User: The target is dUTP diphosphatase from Corynebacterium: MQANLPTNYAHARRQGDAGLDLRAAGDTPHHIPAGAIRIIPTEITGEMLNLDPQHVALVCPRSGLAARGITVANSPGIIDAGYTGIIQVIIKNQGYSSFRVTPGDRIAQLLIMPHLGAQYFGDGTGERGTQSLGSSGLE

The starting binder is a nanobody, numbered sequentially along its chain: QVQLQESGGGLVQAGGSLRLSCAASGSISSFIALGWYRQAPGKQRELVAVIYDDDADYADSVKGRFTISRDNAKNTVYLQMDSLRPEDTAVYYCNAAQLDRSYNGYWGQGTQVTVSS

Structure prediction before any mutation:
């Protein structure tokens, strides 16, 4: 089963690459001040990935950007099956100068991995998005 | 989880104004970003505006016309839309992001904005 990716995304990957580059969406540059966190929408949605429940997508830094102090703040970012929205990258600029994201820039990479969550922990019984205010804190 | 509910959409003439509200079922002070996206028929959902603790960013197409703000006491984020154009016609979605296990944030169901020429 393949994802329904935008045109030419598969052709941009080199043979043997595990990851898919995530590109910044829209038509407006983002400026990320030194030390700041910014949320950058990508051109990929959970609907396009169409993950089955036995697979998870991980949002990971690109090595070249990480070497410059530009990382994914919550790496690896967990994209569970059933999420259909825009995949957003939470960028942290740990460098000393501002960083500019131009539309189309490769700002992170996506890995797809099998997981054994249901096998080891059981199927979840909670509904996505049904938890109260306490679930957004440290409770 | 947090639930988001948009309101304030409607039909307006070009050049007019609307104010969108997004009420959260929980404290918005815990989110790293709150924002508005929009989706016109046949197009992908796109970022309109995003507000952080001390700054806001806007799509170029709306700069100078739209203002995002928030009221932490009311757990509400706003989008003031002035000088509306027909190309602003879309469903507007509220988005909230935090650094938790469910990385991709929360989305509202959307409110329709229609700008007649």
């Amino acid at each position: 089963m393949q994802a329904n990716l935008p045109t030419n995304y598969a052709h941009a990957r080199r043979q043997g690459d595990a990851g898919l580059d995530l590109r910044a969406a829209g038509d407006t540059p983002h400026h990320i001040p030194a030390g700041a966190i910014r949320i950058i929408p990508t051109e990929i949605t959970g609907e396009m990935l169409n993950l089955d429940p036995q697979h998870v997508a991980l949002v990971c830094p690109r090595s070249g950007l990480a070497a410059r102090g530009i990382t994914v703040a919550n790496s690896p970012g967990i994209i569970d099956a059933g999420y259909t929205g825009i995949i957003q990258v939470i960028i942290k600029n740990q460098g000393y100068s501002s960083f500019r994201v131009t539309p189309g820039d490769r700002i992170a990479q996506l890995l797809i991995m099998p997981h054994l969550g249901a096998q080891y922990f059981g199927d979840g019984t909670g509904e996505r998005g049904t938890q109260s205010l306490g679930s957004s804190g440290l409770e | 989880q947090v639930q988001l509910q948009e309101s304030g959409g409607g039909l307006v003439q070009a050049g007019g104004s609307l104010r969108l509200s997004c009420a959260a079922s929980g404290s918005i002070s815990s989110f790293i970003a709150l924002g508005w996206y929009r989706q016109a028929p046949g197009k992908q959902r796109e970022l309109v505006a995003v507000i952080y603790d001390d700054d806001a960013d806007y799509a170029d197409s709306v700069k100078g016309r739209f203002t995002i703000s928030r009221d932490n006491a009311k757990n509400t984020v706003y989008l003031q839309m002035d000088s509306l154009r027909p190309e602003d016609t879309a469903v507007y979605y509220c988005n909230a992001a935090q650094l938790d296990r469910s990385y991709n944030g929360y989305w509202g169901q959307g409110t329709q904005v229609t700008v007649s020429s």

How does it sit?

Model: Its CDR3 lies against target Asn74, Tyr83 and Ile90, CDR1 touches Ile39, and CDR2 pairs with Arg38. Its framework covers target Pro41 and Ile86. Structures and outcomes alike are computed, with each replacement's effect inferred from a modelled interface rather than measured.

User: Binder Ala59 in CDR2 grazes target Thr28, and Asn95 in CDR3 hydrogen-bonds to target Gln88. Does Ala59Leu+Asn95Gly make a better binder?

Model: No, a far worse one is predicted, with no reliable placement. Losing the hydrogen bond may matter, but two simultaneous replacements leave the cause open.

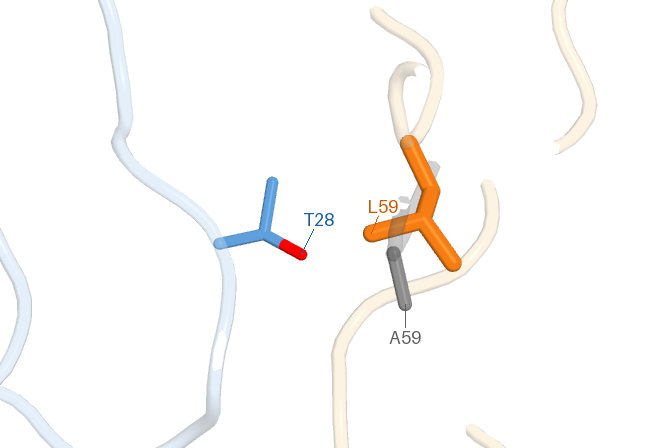
Ala59Leu near Thr28, with the old side chain gray, the new one orange and target residues blue. Each close-up shows one of several predicted models, with close polar atoms joined by dashes; some don't hold up in repeat predictions, and the text doesn't count them.

User: Binder Tyr52 rests on target Arg38 and hydrogen-bonds to Ile39's backbone, while binder Leu99 contacts target Asn74 and Ile90. Does Tyr52Asp+Leu99Met impair binding?

Model: Yes, severely, in the prediction. No convincing pose emerges. Aspartate could attract arginine but probably lacks the ring's reach.

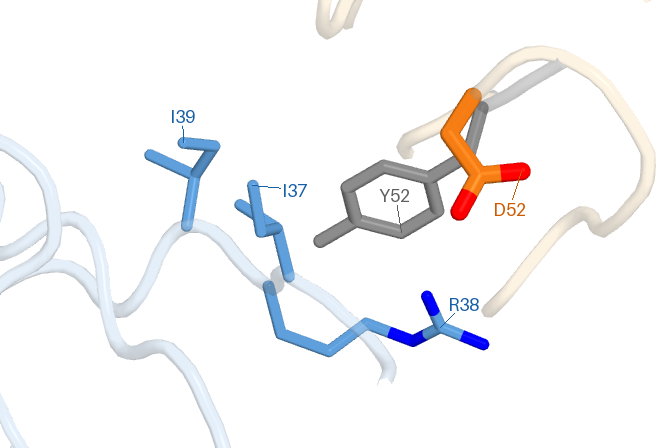
Tyr52Asp overlaid on the earlier pose, beside target Arg38 and Ile39.

User: Binder Ser27 in CDR1 makes no lasting contact, and Asp55 forms a salt bridge with target Arg38. Would you keep Ser27Asn+Asp55Ser or drop it?

Model: Either way; predicted binding hardly shifts, so the working design stays. Ser55 hydrogen-bonds to Arg38, perhaps enough with binder Asp57 still supplying charge.

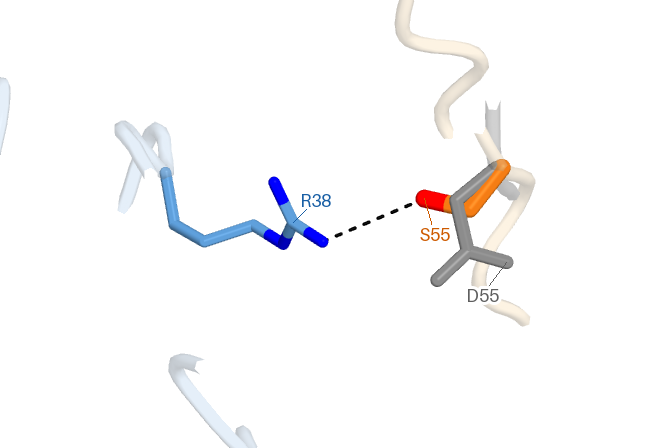
Asp55Ser beside target Arg38.

User: Binder Ala33 in CDR1 touches target Ile39. Binder Tyr103 lies against target Val59, Asn74, Gly77, Ile79, Gln88 and Ile90, hydrogen-bonding to the last two's backbone. Is Ala33Asp+Tyr103Leu a weaker or stronger partner?

Model: Much weaker, the model suggests, and it cannot be placed reliably. Charge beside isoleucine may be costly, and leucine's side chain cannot hydrogen-bond.

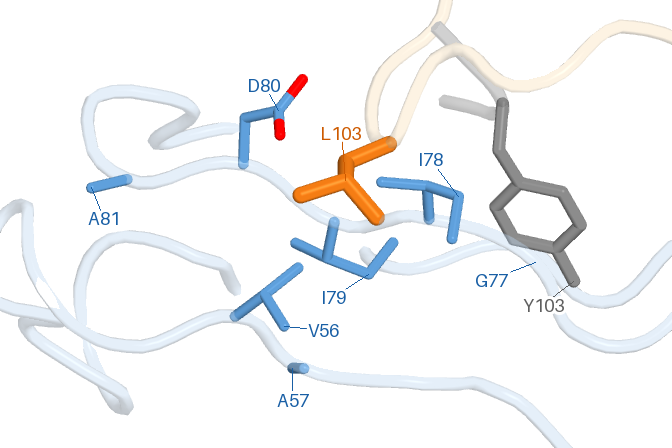
Tyr103Leu overlaid on the earlier pose, near target Gly77, Ile78 and Ile79.

User: Does Tyr52Asp+Tyr103Lys, replacing the rings on target Arg38 and Ile90, make a better binder?

Model: No, the prediction is far worse, with no settled pose. Both positions put charges near hydrophobic residues, a plausible penalty.

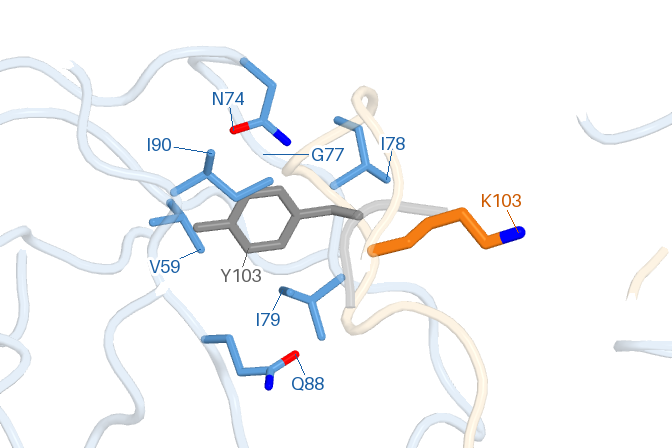
Tyr103Lys overlaid on the earlier pose, among target Val59, Ile79 and Ile90.

User: Binder Ile32 contacts target Ile39 and Ile90, sharing the latter with binder Leu99. Does Ile32Val+Leu99Gln impair binding?

Model: Yes, predicted binding falls sharply and the placement becomes uncertain. One shorter and one more polar side chain probably cover the isoleucines poorly.

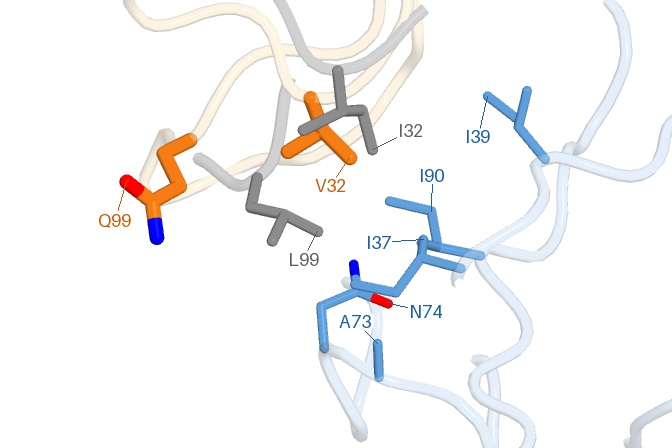
Ile32Val and Leu99Gln around target Ile39, Asn74 and Ile90.

User: Ser27Gly+Tyr103Glu changes the free serine and the ring by target Ile79 and Ile90. Keep it or drop it?

Model: Drop it; predicted binding suffers. Glu103 touches only target Gly77, Ile78 and Ile79, and binder Leu99 leaves target Asn74. Losing tyrosine's backbone hydrogen bonds may contribute.

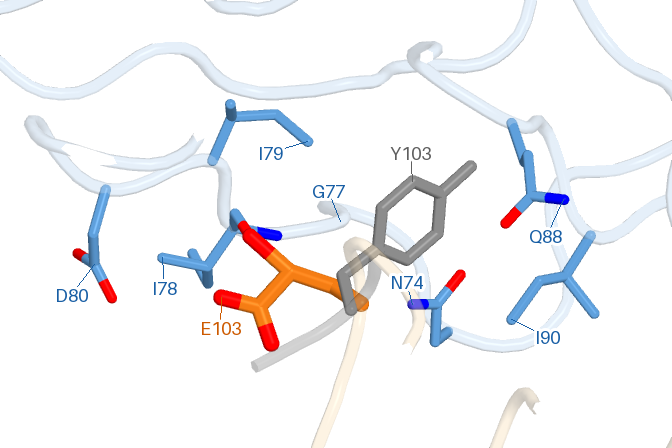
Tyr103Glu beside target Gly77, Ile78 and Ile79.

User: Both tyrosines hydrogen-bond to target backbone. Is Tyr52Arg+Tyr103Phe weaker or stronger?

Model: Far weaker, it appears, with no dependable pose predicted. Arg52 could repel target Arg38, and phenylalanine lacks the hydroxyl.

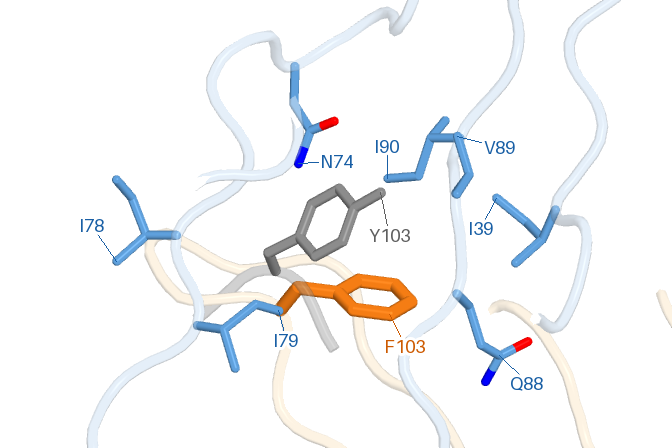
Tyr103Phe near target Gln88 and Ile90.

User: Binder Asp100 in CDR3 has no steady partner, while Tyr103 spans target Asn74 to Ile90. Does Asp100Arg+Tyr103Asn make a better binder?

Model: Yes, the prediction improves, and this becomes the working design. Asn103 touches target Gly77 and hydrogen-bonds to Asn74 and Gln88's backbone, while its own backbone pairs with Ile78's. Arg100 reaches target Leu138 and Ser136's backbone, and its backbone bonds to Asn74. These polar links may anchor the loop, though neither replacement earns sole credit.

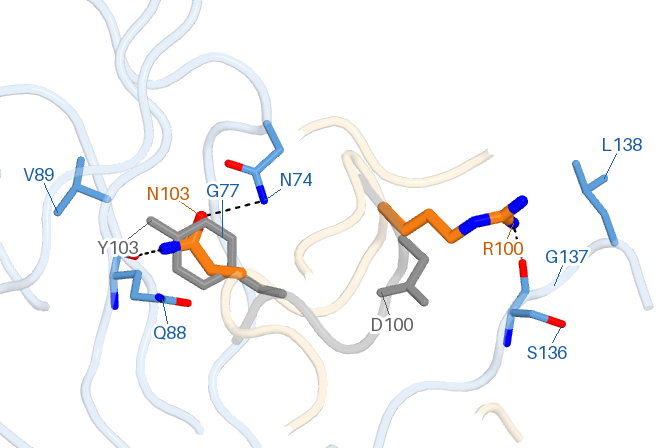
Asp100Arg and Tyr103Asn with target Asn74, Gln88, Ser136 and Leu138.

User: Does Tyr52Arg+Asn103Ser, changing the ring on target Arg38 and the amide by target Asn74, impair binding?

Model: Yes, heavily, according to the model, which finds no trustworthy pose. Serine may be too short, and repulsion from Arg38 is again possible.

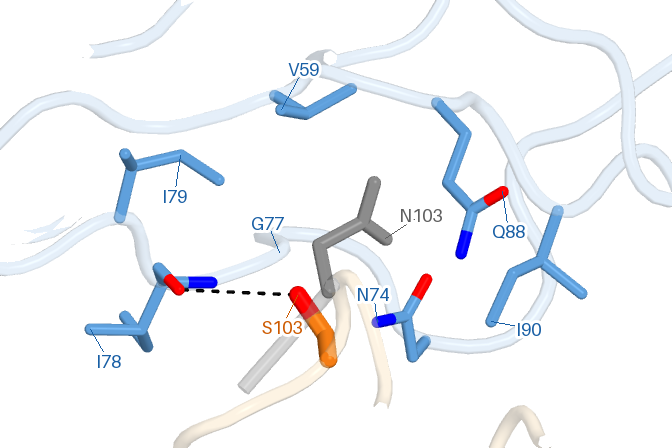
Asn103Ser near target Asn74, Gly77 and Gln88.

User: Binder Ala33 and CDR3's Ala97 both touch target Ile39. Keep Ala33Gly+Ala97Val or drop it?

Model: Keep it; predicted binding improves, making it the working design. Val97 contacts both Ile39 and Ile90, while Gly33 only brushes Ile39. Binder Tyr52 now packs against Ile39 too, and Asn103 against target Ile79. Glycine may make room as valine fills the hydrophobic patch.

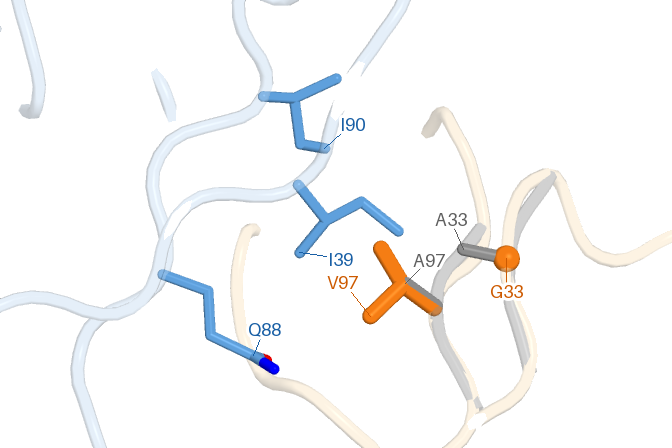
Ala33Gly and Ala97Val beside target Ile39 and Ile90.

User: Is Gly33Tyr+Val97Thr, at those same positions over target Ile39, weaker or stronger?

Model: Much weaker in the prediction, without a credible placement. Tyrosine may crowd the site, and threonine puts a hydroxyl against hydrocarbon.

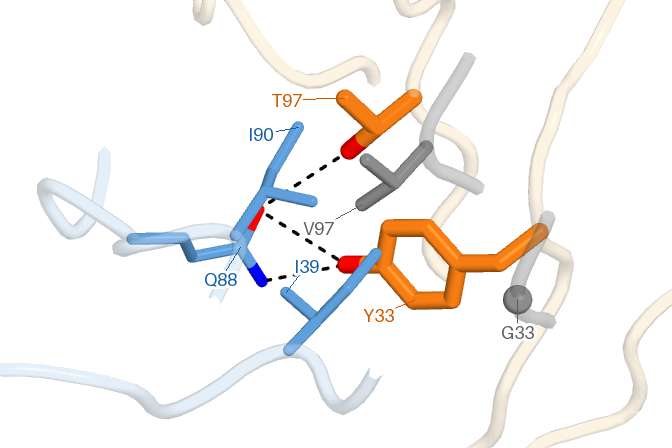
Gly33Tyr and Val97Thr near target Ile39 and Ile90.

User: Binder Tyr52 covers target Arg38 and Ile39, and CDR3's Gly105 skims target Tyr83 and Gln88. Does Tyr52Trp+Gly105Val make a better binder?

Model: No, a far worse one is expected, and its pose is unresolved. Both add bulk where space may be tight.

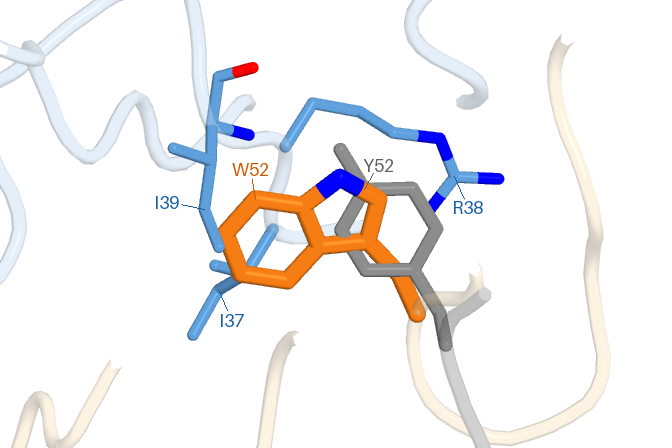
Tyr52Trp overlaid on the earlier pose, beside target Arg38 and Ile39.

User: Binder Gly33 brushes target Ile39, and Asn103 bonds to target Asn74, Ile78 and Gln88. Does Gly33Asn+Asn103Tyr impair binding?

Model: Yes, predicted binding drops steeply, and the binder shifts. Asn33 bonds to Ile39's backbone as binder Tyr52 loses that bond. Tyr103 contacts target Ile39, Gln88 and Ile90, and binder Glu46 nears the like-charged target Asp27. The new contacts seem to displace more useful ones.

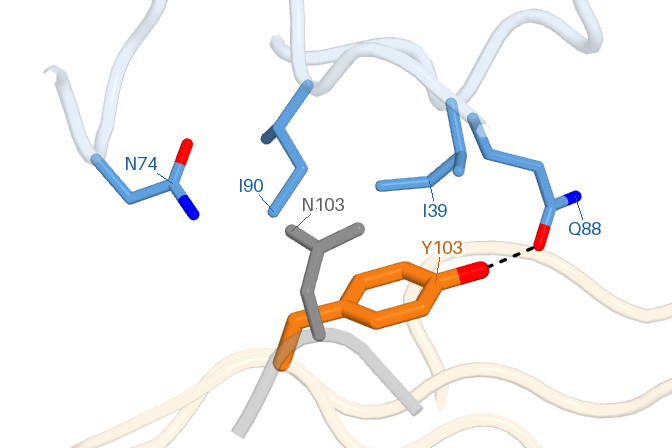
Asn103Tyr with the old binder overlaid on the new pose, near target Ile39, Gln88 and Ile90.

User: Binder Tyr52 and Val97 both lean on target Ile39. Keep Tyr52Val+Val97Pro or drop it?

Model: Drop it; predicted binding suffers greatly, with no clear pose. Valine lacks tyrosine's hydroxyl, and proline may distort CDR3.

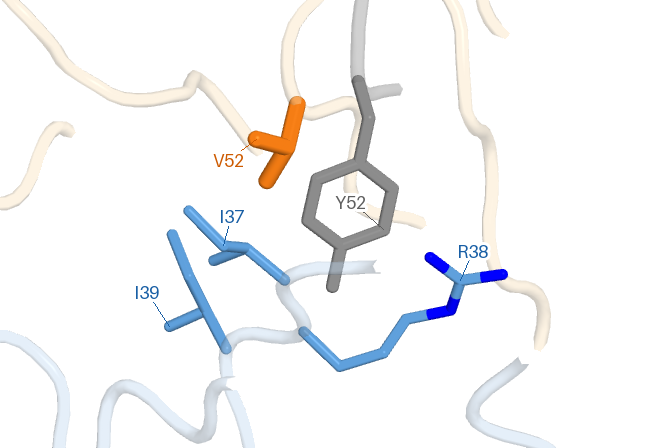
Tyr52Val beside target Arg38 and Ile39.

User: Binder Asp57 forms a salt bridge with target Arg38, and Ala59 grazes target Thr28. Is Asp57Glu+Ala59Ser weaker or stronger?

Model: Apparently neither, by prediction, so the working design stands. Glu57 keeps the bridge and hydrogen-bonds to target His30, while Ser59 still grazes Thr28. Binder Asn103 loses its bond to target Asn74, perhaps offsetting the gain.

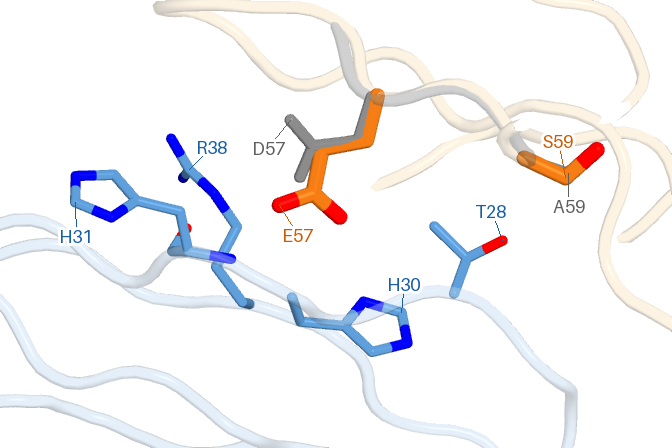
Asp57Glu and Ala59Ser near target Thr28, His30 and Arg38.

User: Binder Tyr52 lies on target Arg38 and Ile39, and CDR3's Asn104 on target Tyr83. Does Tyr52Asp+Asn104Arg make a better binder?

Model: No, a worse one is predicted. Asp52 retains only Arg38, and Arg104 scarcely reaches target Asp80. The binder moves, losing Asp57's salt bridge and Ile32's contact with target Ile90, which probably outweighs any new attraction.

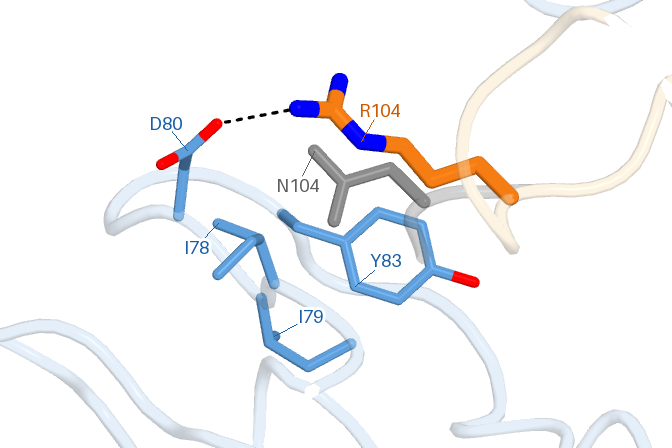
Asn104Arg near target Asp80 and Tyr83.

User: Binder Leu99 contacts target Ala73, Asn74 and Ile90, and Arg100's backbone bonds to Asn74. Does Leu99Ile+Arg100Lys impair binding?

Model: No; predicted binding is left intact, and the working design is unchanged. Ile99 keeps only Ile90, and Lys100 has no stable contact. The pose shifts, with binder Ser102 meeting target Ile78 and Asn103 trading target Asn74 for Asp80, which may compensate.

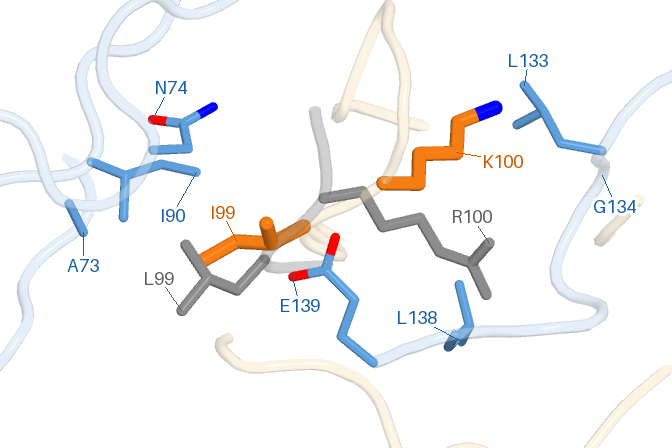
Leu99Ile and Arg100Lys near target Ala73, Asn74 and Ile90.

User: Which design comes out best?

Model: The one carrying Ala33Gly+Ala97Val+Asp100Arg+Tyr103Asn, with a confidently modelled interface and predicted binding far above the start: QVQLQESGGGLVQAGGSLRLSCAASGSISSFIGLGWYRQAPGKQRELVAVIYDDDADYADSVKGRFTISRDNAKNTVYLQMDSLRPEDTAVYYCNAVQLRRSNNGYWGQGTQVTVSS

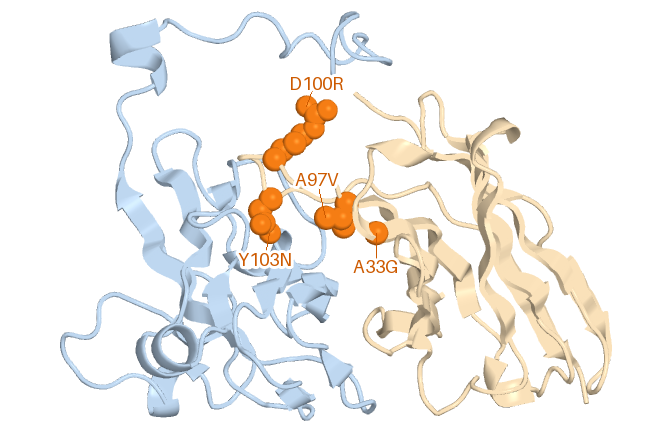
The final complex, target pale blue and binder pale orange, with changed side chains as orange spheres.

User: What does this target want from a binder?

Model: The predictions favor hydrophobic cover for target Ile39 and Ile90, from binder Ile32, Val97 and leucine or isoleucine at 99, with a tiny residue at 33. They favor Tyr52 against target Arg38 and Ile39, with an acid nearby at 57; serine is tolerated at 55. In CDR3, they favor Asn103 together with Arg100, hydrogen-bonding around target Asn74, Ile78 and Gln88. Binder Asn95, Tyr37, Arg45, Leu47 and Trp107 supply further contacts across target Pro41, Tyr83, Ile86 and Gln88.

They argue against replacing Tyr52, adding bulk or charge at 33, putting polar groups at 97 or 99, and placing charge at 103. Because replacements always come in pairs, each single-position preference remains an inference.